Researcher: The target is a Streptomyces protein containing a type VII secretion system EssD-like domain. The site is mostly β-strands and their adjoining loops.

The target sequence is MATGAFATLTKADYTPPPRPGLKFGLPGLNSLPAGDRARGHLIGFSMGGSNTDTRNFVPMYQRANQTMFDHAEKVILGSITEGGNQFIQVTPVYGNRQSPIPTKVEFLSFGTKTVRCEFDNTATATYRCW

The starting 68-residue minibinder is EPYNEYSTPKGRKHVRRVLKIMFPDVPAKDIDKVNNEDDLFELLEKNEKLVMKAPAQSSQIHYFSADD

The predicted pose of the binder on its target:
């Protein structure tokens, strides 16, 4: 059960597409609606995150996963591809210790750019950033 | 009750240990005060120059999992 990831990132960590496919199981993934489930990276592949370490993944609604990319990960990618330096903390928050699916993901990044967002892990993919 | 990496004393100790590895020039006494995300944000702001320098010295990724 993944509880977080910390990273220090620079341009050298940028990993351009294409991304290899993912085929491992995650506890709780199949309880999400078919067609709206994702193996959500904590540290995205494009930012150098592992595609094989299961500690880098949580079950997410696909829409929530996309919202995190659009509003946080893109900012980090823009920073490091232009030579910026970023620290990142990505923290899944669970309703309790027995829950296999986080209720939200907290995204903090500090460096050339500051990002501080919370992404609700819901079908509506609500979120806030500061 | 919400659960994350800061929810247990063991989780908080692990976070602090990783922060000391990632930021060896940030005073350990200040890292030891981190108990939650707000504390981490304040630590990073206080130590901005050191935090900005660390990625250029060594890129690192650390993953956390719940105790088994």
């Amino acid at each position: 059960m993944a509880t977080g990831a910390f990273a220090t990132l620079t341009k050298a960590d940028y990993t351009p597409p294409p991304r290899p496919g993912l085929k491992f199981g995650l506890p709780g993934l199949n309880s999400l609606p078919a067609g709206d489930r994702a193996r959500g990276h904590l540290i995205g592949f494009s930012m150098g995150g592992s595609n094989t370490d299961t500690r880098n993944f949580v079950p997410m609604y696909q829409r929530a996963n996309q919202t995190m990319f659009d509003h946080a990960e893109k900012v980090i990618l823009g920073s490091i591809t232009e030579g910026g330096n970023q620290f990142i903390q990505v923290t899944p928050v669970y309703g309790n210790r027995q829950s296999p699916i986080p209720t939200k993901v907290e995204f903090l990044s500090f460096g050339t750019k500051t990002v501080r967002c919370e992404f609700d892990n819901t079908a509506t993919a609500t979120y806030r950033c500061w | 009750e919400p659960y994350n990496e800061y929810s247990t004393p063991k989780g908080r100790k692990h976070v602090r240990r990783v922060l000391k590895i990632m930021f060896p020039d940030v005073p350990a006494k200040d890292i030891d005060k981190v108990n939650n995300e707000d504390d981490l944000f304040e630590l990073l702001e206080k130590n901005e120059k050191l935090v900005m320098k660390a990625p250029a010295q060594s890129s690192q990724i650390h993953y956390f999992s719940a105790d088994d």

How do they meet?

Modeller: The binder's strand pairs with the target's N-terminal strand, while its first and third helices cover target F6, F87, L108 and F110. Every structure and binding outcome here is computed rather than measured.

Researcher: Before I order F23L, does it hurt binding?

Modeller: No, it is predicted to help. In this binder loop, phenylalanine rests against target T8 and F87, whereas leucine keeps only F87. Binder L19 now reaches F87 too, and binder E5 and P55 meet target F6 and L9, respectively. The smaller side chain may let the interface settle better. F23L enters the parent sequence, on which we build.

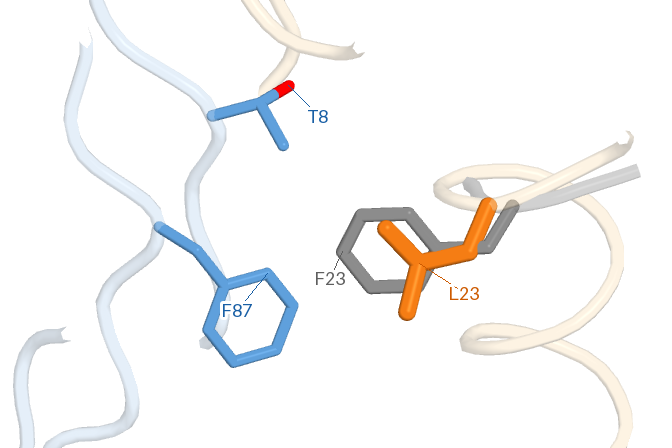
F23L beside target T8 and F87, with the old side chain gray, the new one orange and target residues blue. Throughout, dashed lines are the polar contacts of just the one model drawn; the text counts only contacts that most of the models share.

Researcher: Does E37D bring stronger binding than the parent sequence has?

Modeller: No, predicted binding weakens greatly, so E37 stays. Shortening this third-helix side chain gains a hydrogen bond to target Q89 but loses packing on target L108, and its charge remains near target E106. Glutamate's extra methylene probably supplies packing that offsets that repulsion.

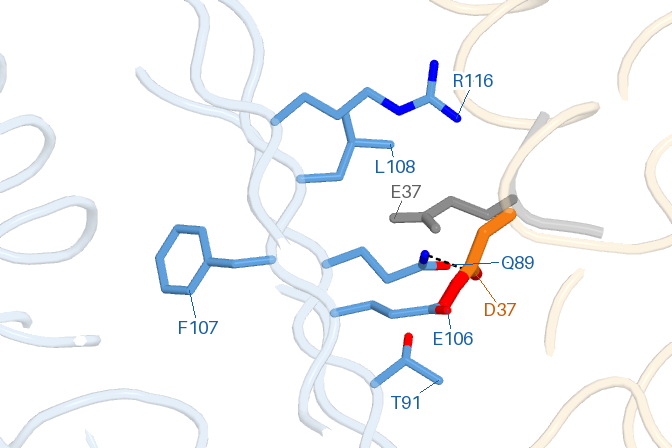
E37D with target Q89, E106, L108 and R116.

Researcher: Is the E5L design a tighter or looser binder?

Modeller: Tighter, by prediction. This loop position gives up its contact and hydrogen bond with target T91 but still lies against target T3 and F6, where a nonpolar side chain plausibly costs less to bury than a carboxylate. Binder F64 also gains a backbone hydrogen bond to target T3. E5L is carried forward.

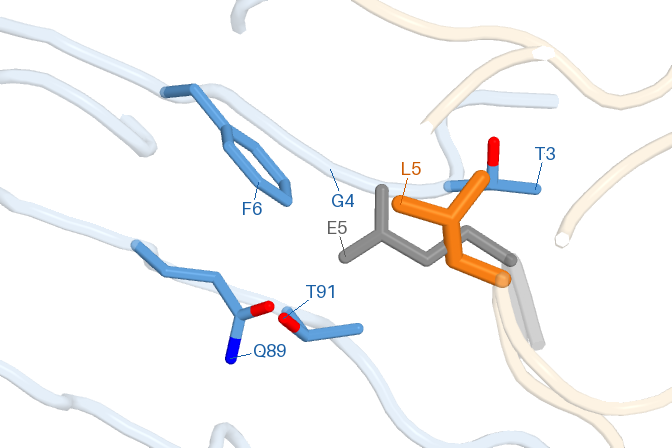
E5L with target T3, F6 and T91.

Researcher: Should I expect H62F to leave binding intact or change it?

Modeller: Expect it intact. This strand residue pairs with target F6 through its backbone, which either side chain allows. The parent sequence keeps H62.

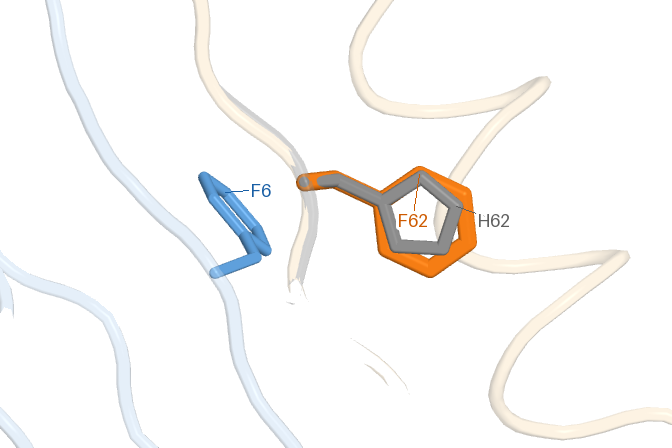
H62F beside target F6.

Researcher: True or false: with S58K, the design no longer binds as well as the parent sequence.

Modeller: False; it is predicted to bind just as well. Serine in this loop only grazes target T8. Lysine hydrogen-bonds to it through the backbone, but its charge finds no partner. S58 stays.

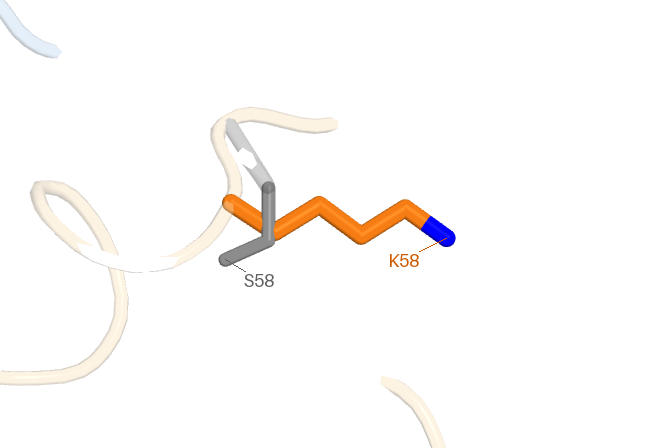
S58K, with no target residue near enough to draw.

Researcher: True or false: P2I with H62V binds less tightly.

Modeller: False; modelled binding is roughly equal. Loop position 2 skims target V93, Y94 and G95 either way, and valine preserves the backbone pairing with target F6. Neither substitution is kept.

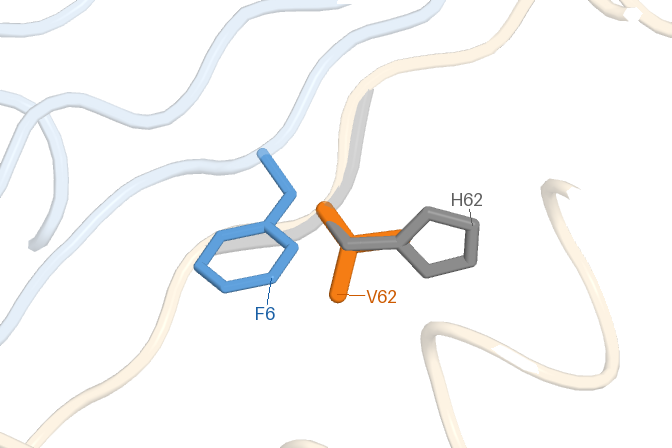
H62V beside target F6.

Researcher: Would E1Q hurt binding if I ordered it?

Modeller: No, the prediction is essentially neutral. Charged or not, the binder's first side chain sits at the fringe, only brushing target Y94, G95 and N96. E1 stays.

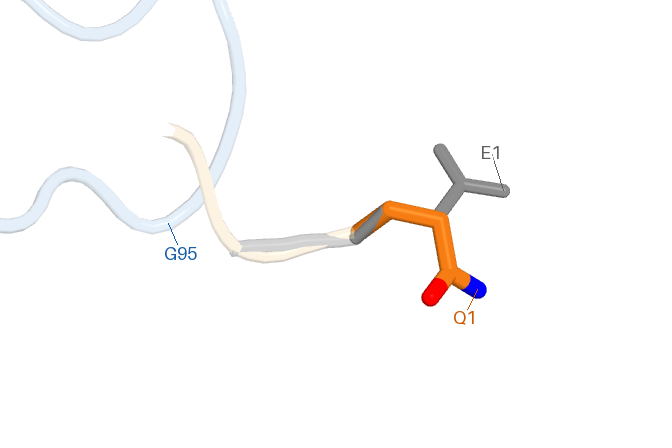
E1Q beside target G95.

Researcher: Does A66K strengthen binding?

Modeller: No, computed binding matches the parent sequence, which keeps A66. Lysine retains this loop's packing and backbone pairing with target M1 and adds a hydrogen bond to the backbone of target R97. It also approaches that arginine's positive charge, so the effects may cancel.

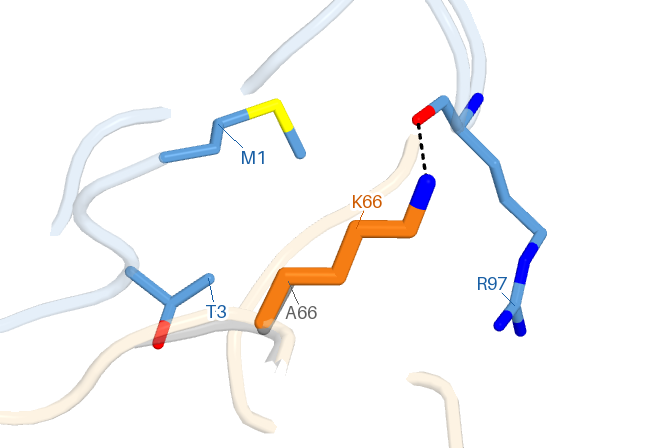
A66K with target M1, T3 and R97.

Researcher: Is the I61V design tighter or looser?

Modeller: Neither; predicted affinity is about the same. The shorter strand residue loses target L9 but still touches target A7 and I43, which seems sufficient, even though binder Q60 loses its hydrogen bonding to target T8. I61 stays.

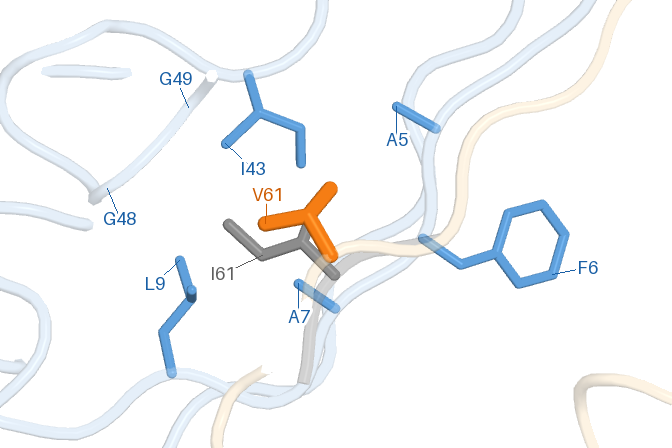
I61V with target A7, L9 and I43.

Researcher: Should I expect P55L with Y63L to change binding?

Modeller: Yes, the predicted change is for the better. In the parent sequence, third-helix P55 has no stable contact, while leucine nestles against target T8, N85, Q86 and F87. Leucine also generally suits helices better. On the binder strand, L63 loses tyrosine's contact and hydrogen bond with target S50 but retains target A5, D53, R55 and N56. The new packing may explain the gain, but neither substitution is tested alone. Both join the parent sequence.

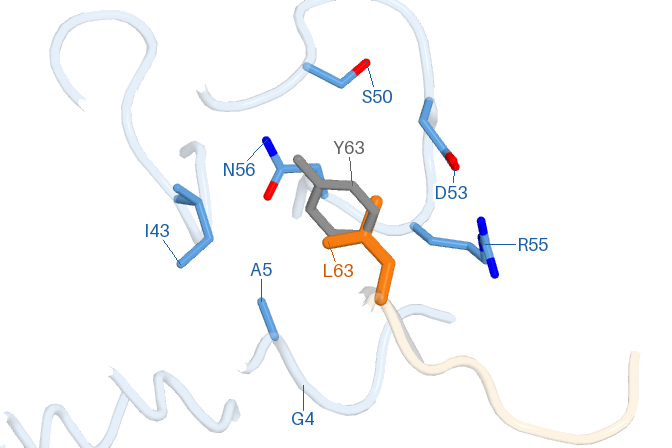
Y63L with target A5, S50, D53, R55 and N56.

Researcher: True or false: with P2A and E48F, the design no longer binds as well.

Modeller: False; modelled binding holds level. Position 2 remains marginal, and third-helix position 48 leans on target F110 as either glutamate or phenylalanine, so the ring finds no new partner. Neither is adopted.

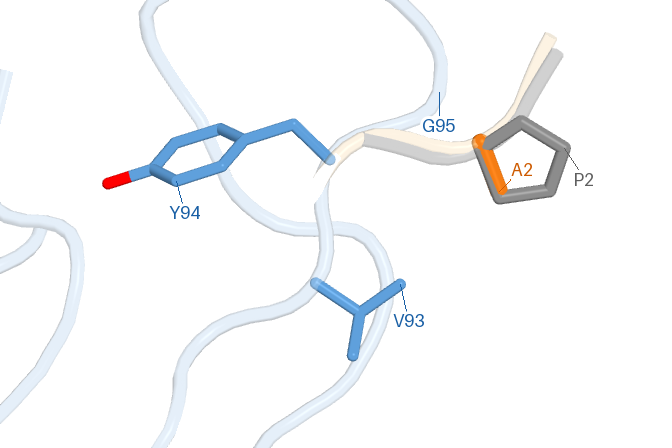
P2A with target V93, Y94 and G95.

Researcher: True or false: V51F binds less tightly than the parent sequence.

Modeller: True, it is predicted to bind far less tightly. Valine in the third helix touches target F110, and phenylalanine reaches target F87 as well. Nearby contacts shift: binder E48 loses target F110, and binder F41 trades target T114 for F110. The ring may crowd an already filled space. V51 stays.

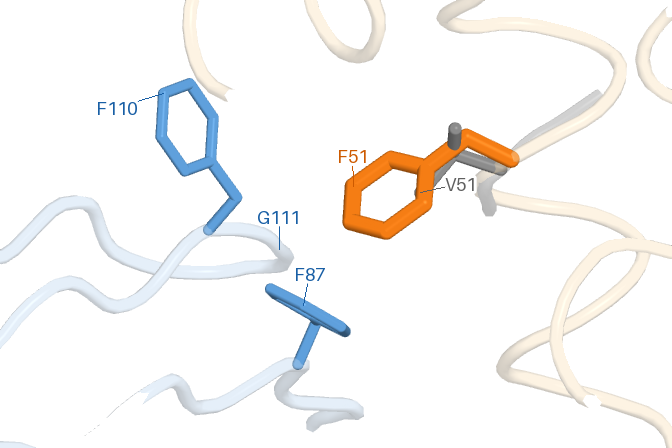
V51F with target F87, F110 and G111.

Researcher: Before I order L55F with A66F, does the pair hurt binding?

Modeller: Yes, predicted binding suffers badly. Binder F55 keeps target T8 and F87 but leaves N85 and Q86 for F110, while binder F66 adds target T3 and Y94. Meanwhile binder Y3 loses target M1, and binder L19 loses target F87. Either ring could be displacing its neighbours, and both are dropped.

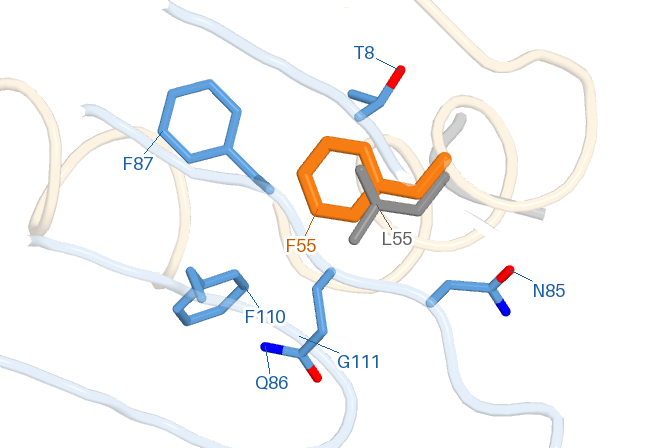
L55F with target T8, N85, Q86, F87 and F110.

Researcher: Does L5A with L44I give stronger binding?

Modeller: No, computed binding weakens sharply. Alanine still touches target T3 but falls short of target F6. Isoleucine keeps position 44's contacts with target F87 and F110, though its β-branching may fit the third helix less well. Either substitution could be responsible, and both leucines stay.

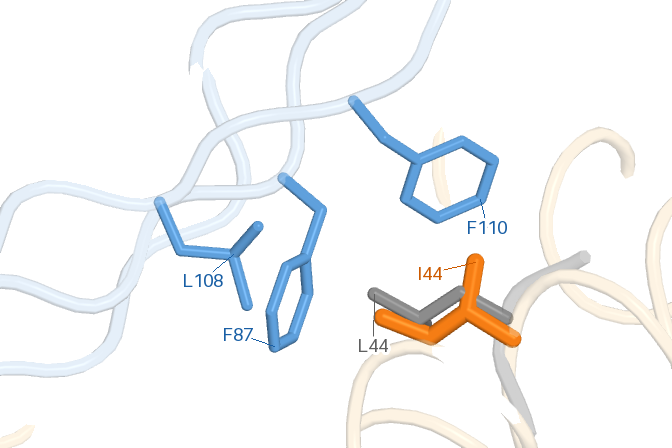
L44I with target F87, L108 and F110.

Researcher: Is the L55I design tighter or looser than the parent sequence?

Modeller: Neither; predicted affinity matches. Isoleucine covers the same target residues, T8, N85, Q86 and F87, suggesting that either aliphatic shape fits here. L55 stays.

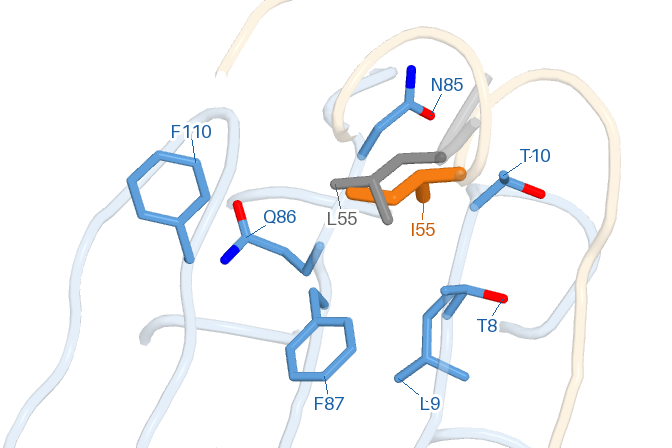
L55I with target T8, N85, Q86 and F87.

Researcher: Should H62V with D67Q leave binding intact or change it?

Modeller: Leave it intact, according to the prediction. Valine again maintains the backbone pairing with target F6, and loop position 67 makes no lasting contact in either form. The parent sequence is unchanged.

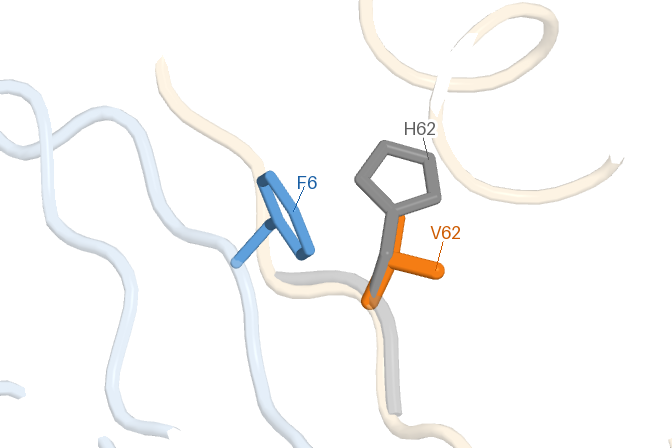
H62V next to target F6.

Researcher: True or false: with E1L and Q60Y, the design no longer binds as well.

Modeller: False; it is expected to bind equally well. Position 1 stays peripheral, and strand position 60 holds target T8 by backbone hydrogen bonds that tyrosine also makes. Neither is kept.

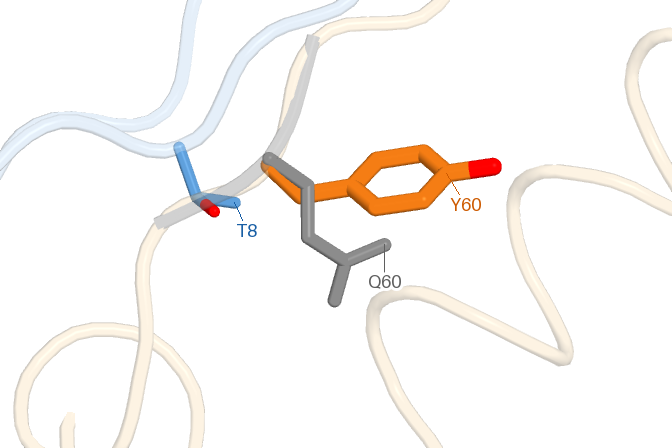
Q60Y beside target T8.

Researcher: Which design is best overall?

Modeller: The one carrying E5L, F23L, P55L and Y63L. It is predicted to bind far better than the start, and its interface is modelled with confidence.

Its sequence is EPYNLYSTPKGRKHVRRVLKIMLPDVPAKDIDKVNNEDDLFELLEKNEKLVMKALAQSSQIHLFSADD

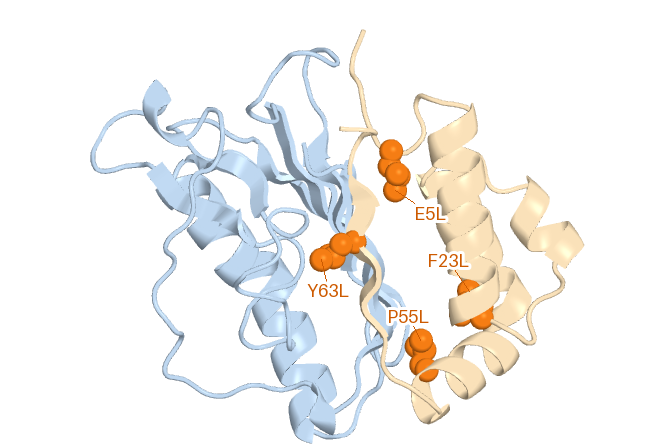
The whole final complex, with the target pale blue, the binder pale orange and side chains that differ from the start as orange spheres.

Researcher: What does this target want from a binder?

Modeller: The predictions favor medium-sized nonpolar side chains over its exposed aromatic rings. Binder L5, V15, L19 and M22 cover target F6. Binder L40, L44 and V51 lie across target F87 and F110, with leucine or isoleucine at 55 alongside and leucine preferred to phenylalanine at 23. Binder F41 and E37 rest on target L108, and binder D38 forms a salt bridge with target R116.

The favored designs also pair binder positions 60, 62, 64 and 66 with the target's N-terminal stretch through the backbone. Side chains at 60 and 62 tolerate the changes tried, as do peripheral positions 1, 2 and 67.

The predictions argue against shortening E37 or putting phenylalanine at 51, and against the pairs L55F with A66F and L5A with L44I. They favor side chains that fit the available space, since an added ring or hydrogen bond does not by itself improve predicted binding.